# Reshaping a minibinder for a bacterial bis(5'-nucleosyl)-tetraphosphatase

The starting design is a 67-residue minibinder that sets its three-stranded sheet and first helix against a bacterial asymmetrical bis(5'-nucleosyl)-tetraphosphatase. All structures and binding changes described here are computer predictions, not experimental observations.

Target sequence: MRQVRACGVILFRKTPHLTYLLLKHRHRFDLPKGHLEEGENDLQCALREMEEETGIPRTDVVLDPTFSYSETYHPVEARFGPEPVEKTLMIYLGWLNRDRPLKLTEHVGYEWRLWTPPHHIQRYTINPLLAKIEEHFTSNPEVLRVDPPAAS

Starting binder sequence: MVYVIIEDEGDYFSVRALDENGKPVPIDPEYAKRLVKAKTLEEVKAILREWLSSKGYSESEYEILVE

The predicted pose of the binder on its target:
């Protein structure tokens, strides 16, 4: 069975409220993500796909090195032919440190959704991802701390 | 009960089927060949309903989810 990897980022903002980014397709919500390219590692792929799909440069984002989400499933997808593939999806947690409008390429819209667990947005991927993030915030409350710009 | 998940990826559709225990249910190759050529969600759904009917499932024995 062919093995493929896709990588993406769920983006959060802390201020003025804790929010996370959902992209919109015609029929569902999505995250900026895409397939690994030759020569990339997972983090490089996730940041490239974020840049391509949202216009947010990676220099505006701080990834949490202690969080990742993975799932493996077996879809049929046209780019790989009629045989199912073993697809591993990796999602990293990113903090956006600068407010700016998005420049979408393939999505029809986006929204910054208020963090209000428990989440019942989309049964596969998004709900379990947000549940894992909730556990992560509970276990690591320091990641939610907002530091003043001159607080040195 | 079979859950069929369709994800609209923009340029293509990603399709999988699971049983009630979350295990993959293989899509028969002749239907998979049609799925990879489909261009609309309605085409994908129609092909999947034909496949599920060919396996003997009534409409109450499956759910098609668009995510």
């Amino acid at each position: 069975m062919r093995q493929v990897r896709a990588c993406g980022v769920i983006l959060f903002r802390k201020t003025p409220h804790l929010t996370y980014l959902l992209l919109k397709h015609r029929h569902r919500f999505d995250l900026p993500k895409g397939h690994l390219e030759e020569g990339e590692n997972d983090l490089q792929c996730a940041l490239r796909e974020m840049e391509e799909e949202t216009g947010i440069p990676r220099t505006d984002v701080v990834l949490d090195p202690t969080f990742s989400y993975s799932e493996t499933y077996h879809p049929v997808e046209a780019r790989f032919g009629p045989e199912p593939v073993e697809k591993t999806l990796m999602i990293y947690l990113g903090w956006l440190n600068r407010d700016r409008p998005l420049k979408l390429t393939e999505h029809v819209g986006y929204e910054w959704r208020l963090w209000t667990p428990p989440h019942h947005i989309q049964r596969y991927t998004i709900n379990p991802l947000l549940a894992k993030i909730e556990e992560h915030f509970t276990s690591n409350p320091e990641v939610l701390r907002v530091d003043p710009p001159a607080a040195s | 009960m079979v859950y069929v998940i369709i994800e609209d990826e923009g340029d293509y559709f990603s399709v999988r089927a699971l049983d009630e225990n979350g295990k993959p249910v293989p899509i028969d190759p002749e239907y998979a060949k049609r799925l990879v050529k489909a261009k609309t969600l309605e085409e994908v759904k129609a092909i999947l309903r034909e496949w599920l009917s060919s396996k003997g499932y009534s409409e109450s024995e499956y759910e098609i989810l668009v995510e």

The binder's second strand follows the target's Y73–R79 stretch, with V15 pairing backbone to backbone with target V76. From the first helix, binder A32, K33 and V36 gather around target P82. Binder I5, L18 and the terminal E67 meet target Y124, while binder E7, D8 and E9 approach target R28.

## Trial 1: I5→K/D11→S

With I5→K/D11→S, the binder scores below the starting design. In the first strand, K5 still lies against target Y124, but brings a charge to a previously nonpolar contact. Loop position 11 has no steady partner before or after, and binder E67 loses its hydrogen bond to the backbone of target Y124.

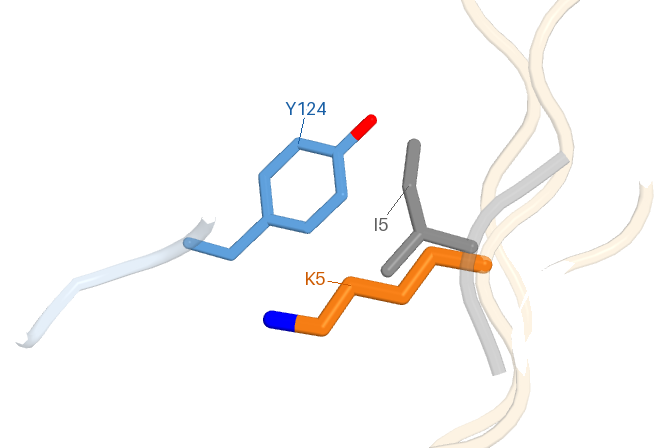
I5→K beside target Y124, with the old side chain gray, the new one orange and target residues blue. The close-ups each come from a single predicted structure, whose polar contacts are dashed; some don't hold up in repeat predictions, and the text doesn't count them.

## Trial 2: I27→F/E67→V

I27→F/E67→V scores level with the starting design and is not kept. The larger F27 reaches from its loop to target V76, which isoleucine only grazed. V67 keeps the backbone hydrogen bond to target R28 but gives up target Q122, R123 and Y124. Gains, including a salt bridge from binder E7 to target K87, may offset the losses.

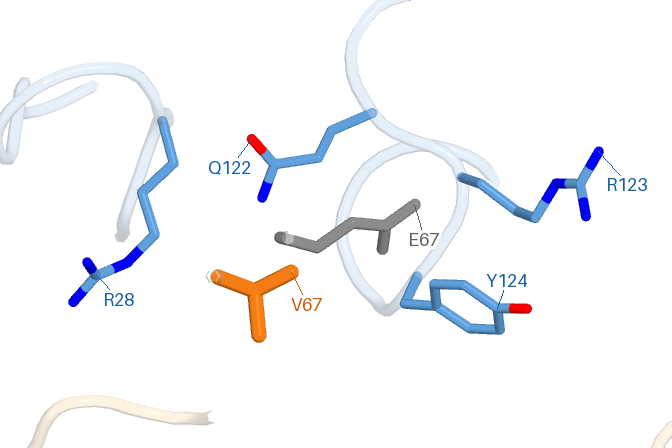
E67→V with target R28, Q122, R123 and Y124.

## Trial 3: F13→Y/I27→R

The F13→Y/I27→R variant underperforms in silico. In the second strand, Y13 gains a backbone hydrogen bond with target A78, while R27 bonds to the backbone of target H74 and touches target P84. However, binder E67 lets go of target Q122 and Y124, which may outweigh those additions.

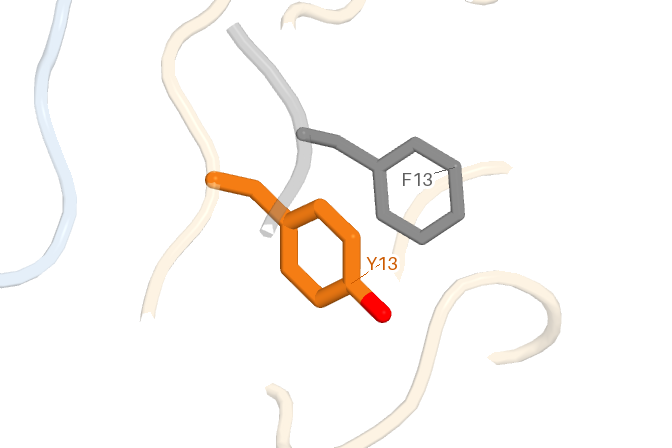
F13→Y, with no target residue near enough to draw.

## Trial 4: I5→F/L18→F

I5→F/L18→F makes the design less likely to bind, by the model. Both phenylalanines contact target Y124, as the aliphatic residues did, but binder E67 again loses target Q122 and Y124. Two rings on neighboring strands may crowd the tyrosine and the chain end.

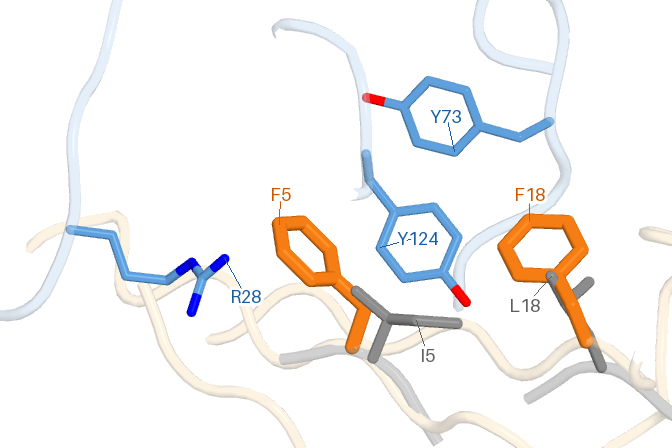
I5→F/L18→F with target R28, Y73 and Y124.

## Trial 5: I5→W/P24→S

The pair I5→W/P24→S scores below the starting design. W5 extends the contact with target Y124 to target R123, while S24 loses proline's faint touch on target H74. Binder S14 also stops hydrogen bonding to target E77. That loss, or a floppier loop without proline, could contribute.

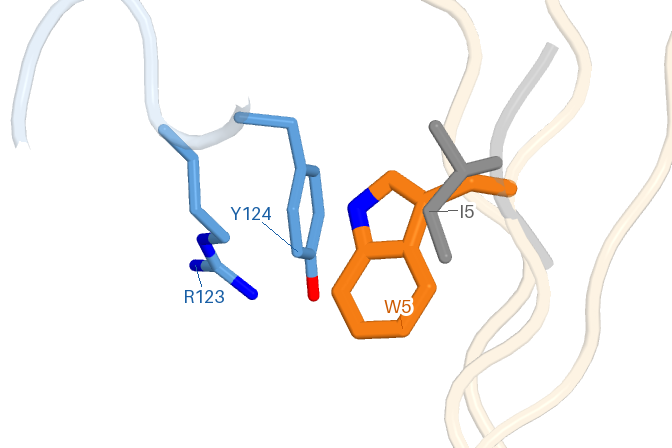
I5→W beside target R123 and Y124.

## Trial 6: D8→K/R16→K

D8→K/R16→K underperforms in silico. In the second strand, K16 retains target Y73 and adds target P75, but K8 abandons aspartate's contact with target H27 and its backbone bond to target R28. The whole binder shifts, possibly because a positive charge is unwelcome near this arginine-rich loop.

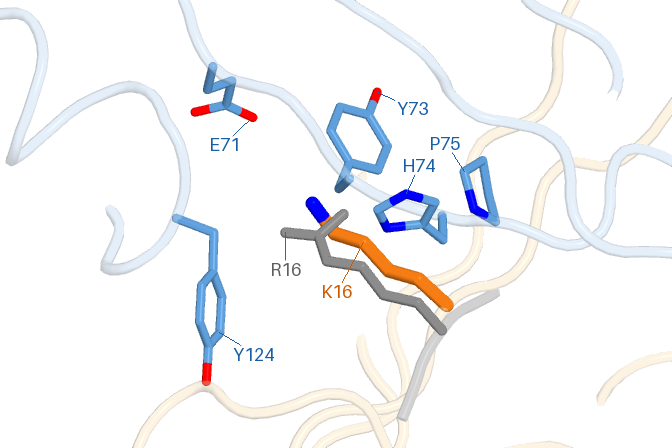
R16→K with target E71, Y73, P75 and Y124.

## Trial 7: L18→Q/A32→I

With L18→Q/A32→I, the design is far less likely to bind, by the model. Polar Q18 only brushes target Y124, where leucine sat snugly. I32 adds target V76 to alanine's contact with target P82, but binder K33 comes away from that proline. Either lost nonpolar cover or a wedged helix could be responsible.

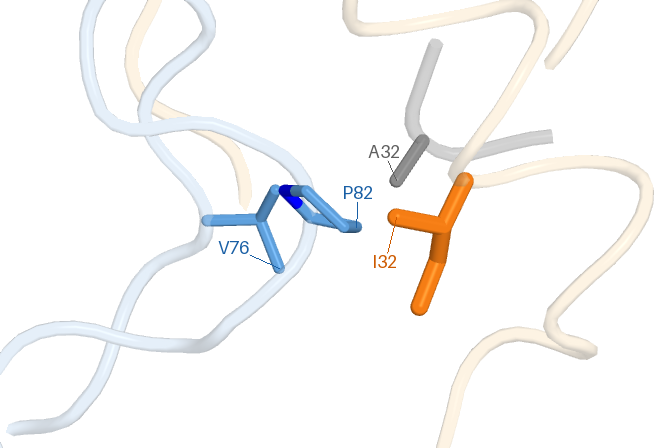
A32→I beside target V76 and P82.

## Trial 8: F13→L/K33→I

F13→L/K33→I leaves the in silico result essentially unchanged and is set aside. L13 gains a backbone bond with target A78, and I33 rests on target P82 as lysine did, suggesting that this contact needs only a hydrocarbon surface. Binder E67 loses its bond to the backbone of target Y124.

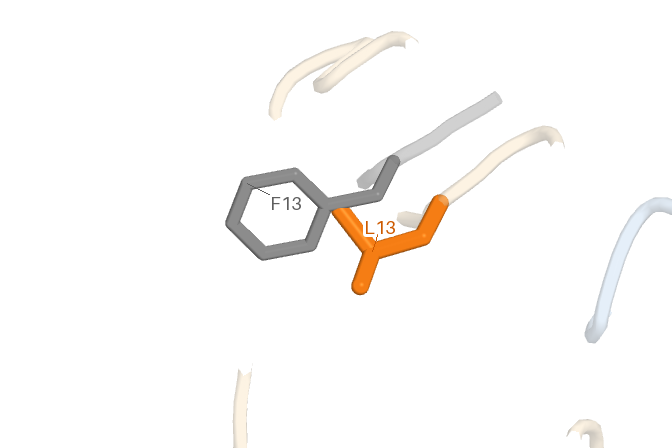
F13→L, with no target residue within drawing range.

## Trial 9: E7→Q/E67→Y

E7→Q/E67→Y outperforms the starting design in silico and becomes the best design so far. Q7 largely withdraws from target R28, while Y67 settles against that arginine and keeps its backbone bond to it. Y67 still touches target Q122 and Y124, though the bonds to the backbone of target R123 and Y124 disappear. A ring suits arginine's flat charged group, but either mutation could supply the gain.

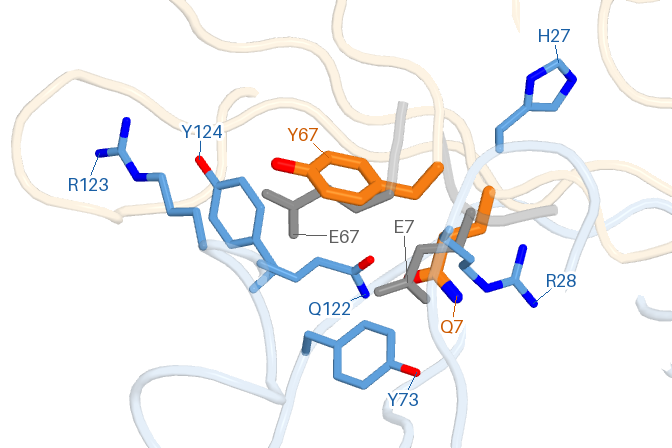
E7→Q/E67→Y with target R28, Q122, R123 and Y124.

## Trial 10: L41→I/Y67→K

L41→I/Y67→K scores far below the best design so far. In the second helix, I41 loses a marginal contact with target H27. K67 merely skims the site that tyrosine occupied, and target R28 loses its links to binder residues 8, 9 and 67. Repulsion between lysine and the nearby arginines is a plausible cause.

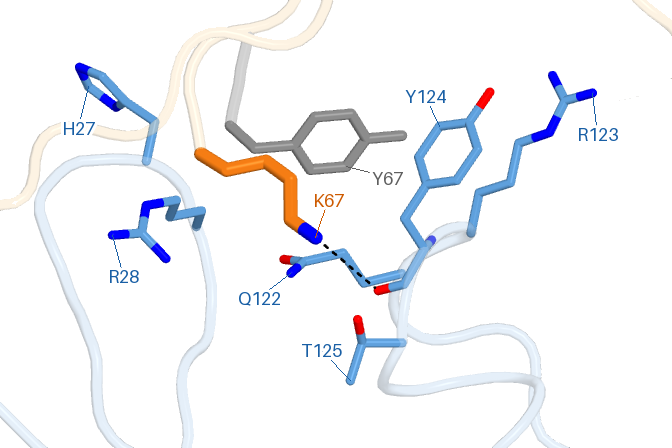
Y67→K with target H27, R28 and Q122 through T125.

## Trial 11: E9→D/V66→T

E9→D/V66→T is about as likely to bind as the best design so far, by the model, and is not retained. The shorter D9 preserves the salt bridge to target R28. In the third strand, T66 loses valine's contact with target H27, apparently at little cost.

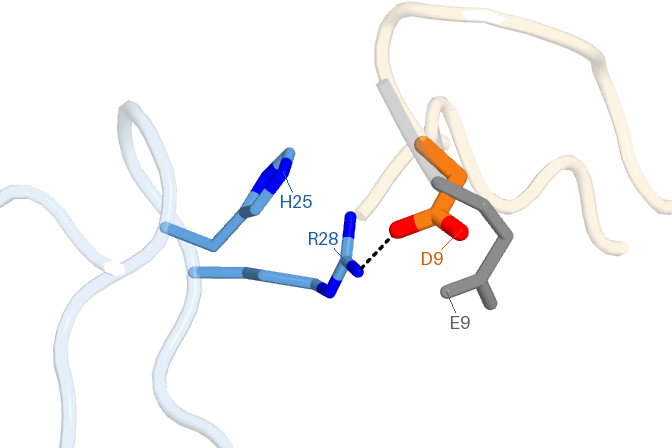
E9→D near target H25 and R28.

## Trial 12: F13→M/Y67→K

F13→M/Y67→K underperforms by a wide margin in silico. M13 stays at the edge of target V76, E77 and A78, as phenylalanine did. K67 holds only target Y124, losing target R28 and Q122. Two large drops with different partner mutations point toward the shared lysine.

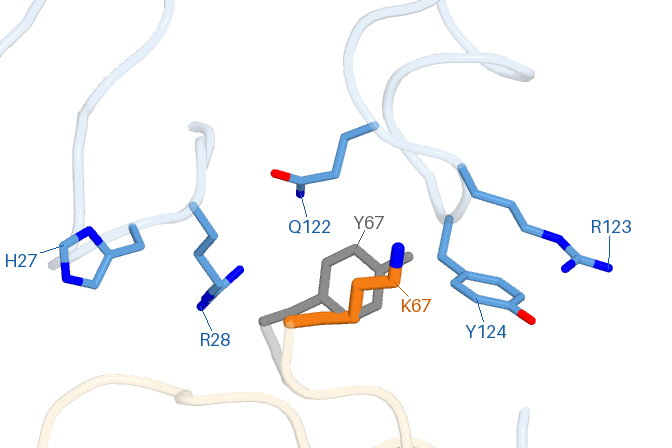
Y67→K with target R28, Q122, R123 and Y124.

## Trial 13: I5→E/V15→F

The I5→E/V15→F design scores below the best design so far. F15 keeps the backbone pairing with target V76 and adds packing against it, while E5 still touches target Y124, now with a charged side chain. The binder's E9 salt bridge to target R28 and S14 hydrogen bond to target E77 both vanish, perhaps costing more than the ring contributes.

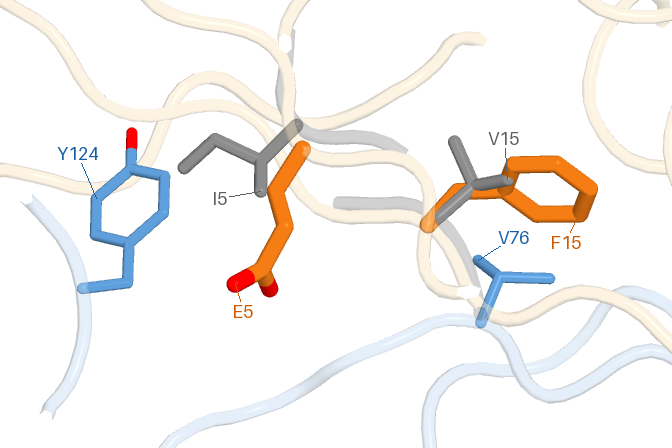
I5→E/V15→F with target V76 and Y124.

## Trial 14: A32→I/V66→I

By the model, A32→I/V66→I is much less likely to bind. I66 touches target H27 just as valine did. I32 again meets target V76 and P82 while binder K33 loses the proline, and binder D8 drops its backbone bond to target R28. The repeat suggests that position 32 has little spare room.

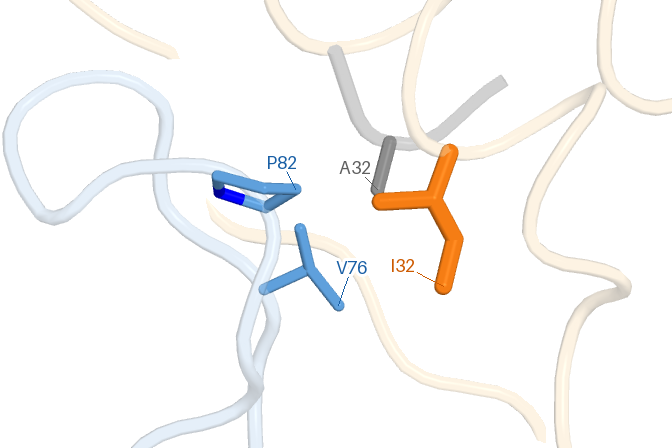
A32→I against target V76 and P82.

## Trial 15: V15→Y/A32→Y

V15→Y/A32→Y scores far below the best design so far. Both tyrosines press on target V76, with Y15 preserving the backbone pairing and Y32 also contacting target P82. Binder K33 once more loses that proline, and binder S14 loses its bond to target E77. The added bulk probably keeps helix and strand from seating together.

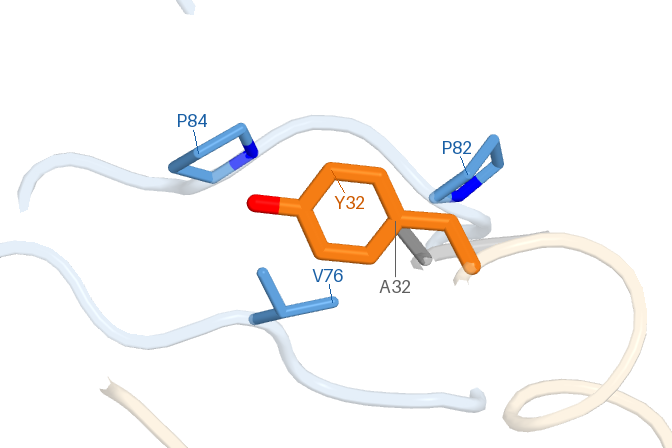
A32→Y with target V76, P82 and P84.

## Trial 16: V36→N/Y67→E

V36→N/Y67→E outperforms the best design so far in silico and takes its place, with Q7 carried along. On the first helix, N36 keeps valine's contacts with target A78, G81 and P82, and its amide allows a new hydrogen bond to that glycine's backbone. The restored E67 bonds to the backbone of target R123, Y124 and T125, and to the threonine's side chain. Such a run of donors suits a carboxylate, although the two mutations' contributions cannot be separated.

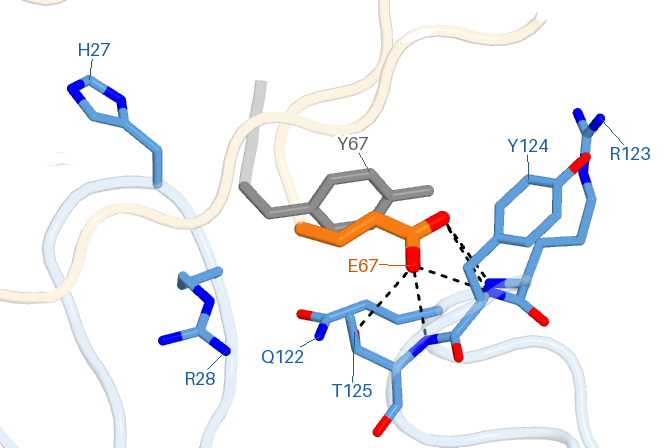
Y67→E with target R28 and Q122 through T125.

## Trial 17: Y12→K/S14→T

With Y12→K/S14→T, the binder is far less likely to bind, by the model. Y12 previously lay against target E77 and R79 and hydrogen bonded to the arginine, while S14 bonded to the glutamate. The variant cannot be placed reliably, so its contacts offer no explanation. Losing the ring or adding a branch could each unsettle the second strand's fit.

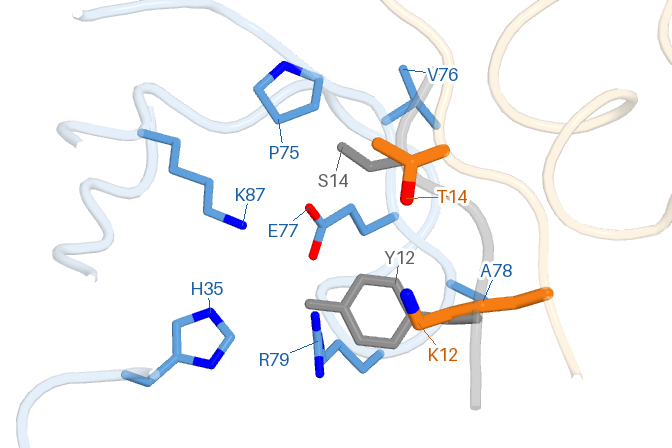
Y12→K/S14→T with target V76, E77, A78 and R79.

## Trial 18: Y3→H/R16→W

Y3→H/R16→W scores above the best design so far and is kept. In the first strand, H3 preserves the contact with target Y124 and adds a hydrogen bond to it. W16 trades arginine's salt bridge with target E71 for packing that spans target Y73, P75 and T125. A broad indole plausibly suits this patch, though the histidine may share the credit.

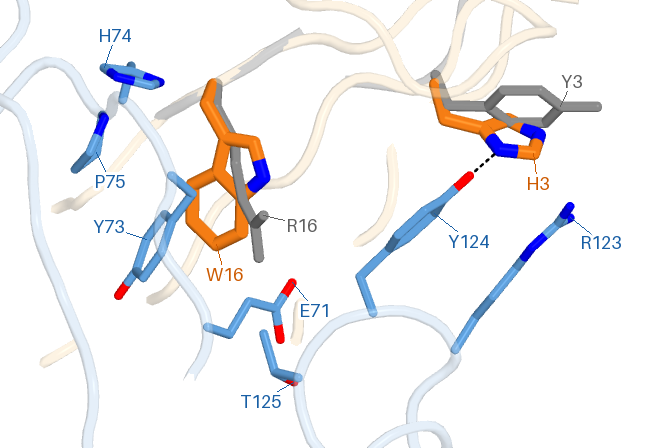
Y3→H/R16→W with target E71, Y73, P75, Y124 and T125.

## The final design

The best design overall carries Y3→H/E7→Q/R16→W/V36→N, with position 67 back at its original glutamate. It far outperforms the starting design in silico, and its interface is predicted with confidence.

Final binder sequence: MVHVIIQDEGDYFSVWALDENGKPVPIDPEYAKRLNKAKTLEEVKAILREWLSSKGYSESEYEILVE

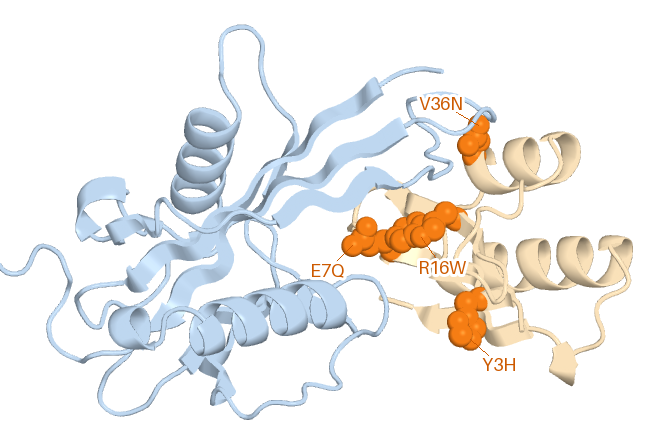
The final complex, with the target pale blue, the binder pale orange and side chains that differ from the start as orange spheres.

## What this target wants from a binder

Since the mutations came in pairs, preferences at single positions are inferences. The predictions favor a second strand that pairs with target V76 through binder V15, keeps Y12 and S14 against target E77, and spreads a large aromatic side chain at position 16 over target Y73, P75 and T125.

Around target Y124, they favor aliphatic I5 and L18, with a hydrogen-bonding histidine at binder position 3. Variants with a charged or aromatic residue at position 5 all fare worse, as do those enlarging position 15.

At binder position 67, glutamate can bond along target R123–T125 and tyrosine can lie against target R28, while lysine is best avoided. Near the target's H25–R28 segment, the favored arrangement is acidic binder residues at 8 and 9, with neutral glutamine at 7.

On the first helix, the predictions favor asparagine at 36 for the backbone of target G81, and a small alanine at 32 that lets residue 33 reach target P82. Bulk at 32 is best avoided, since every such variant gains contact there yet is predicted to bind far less well.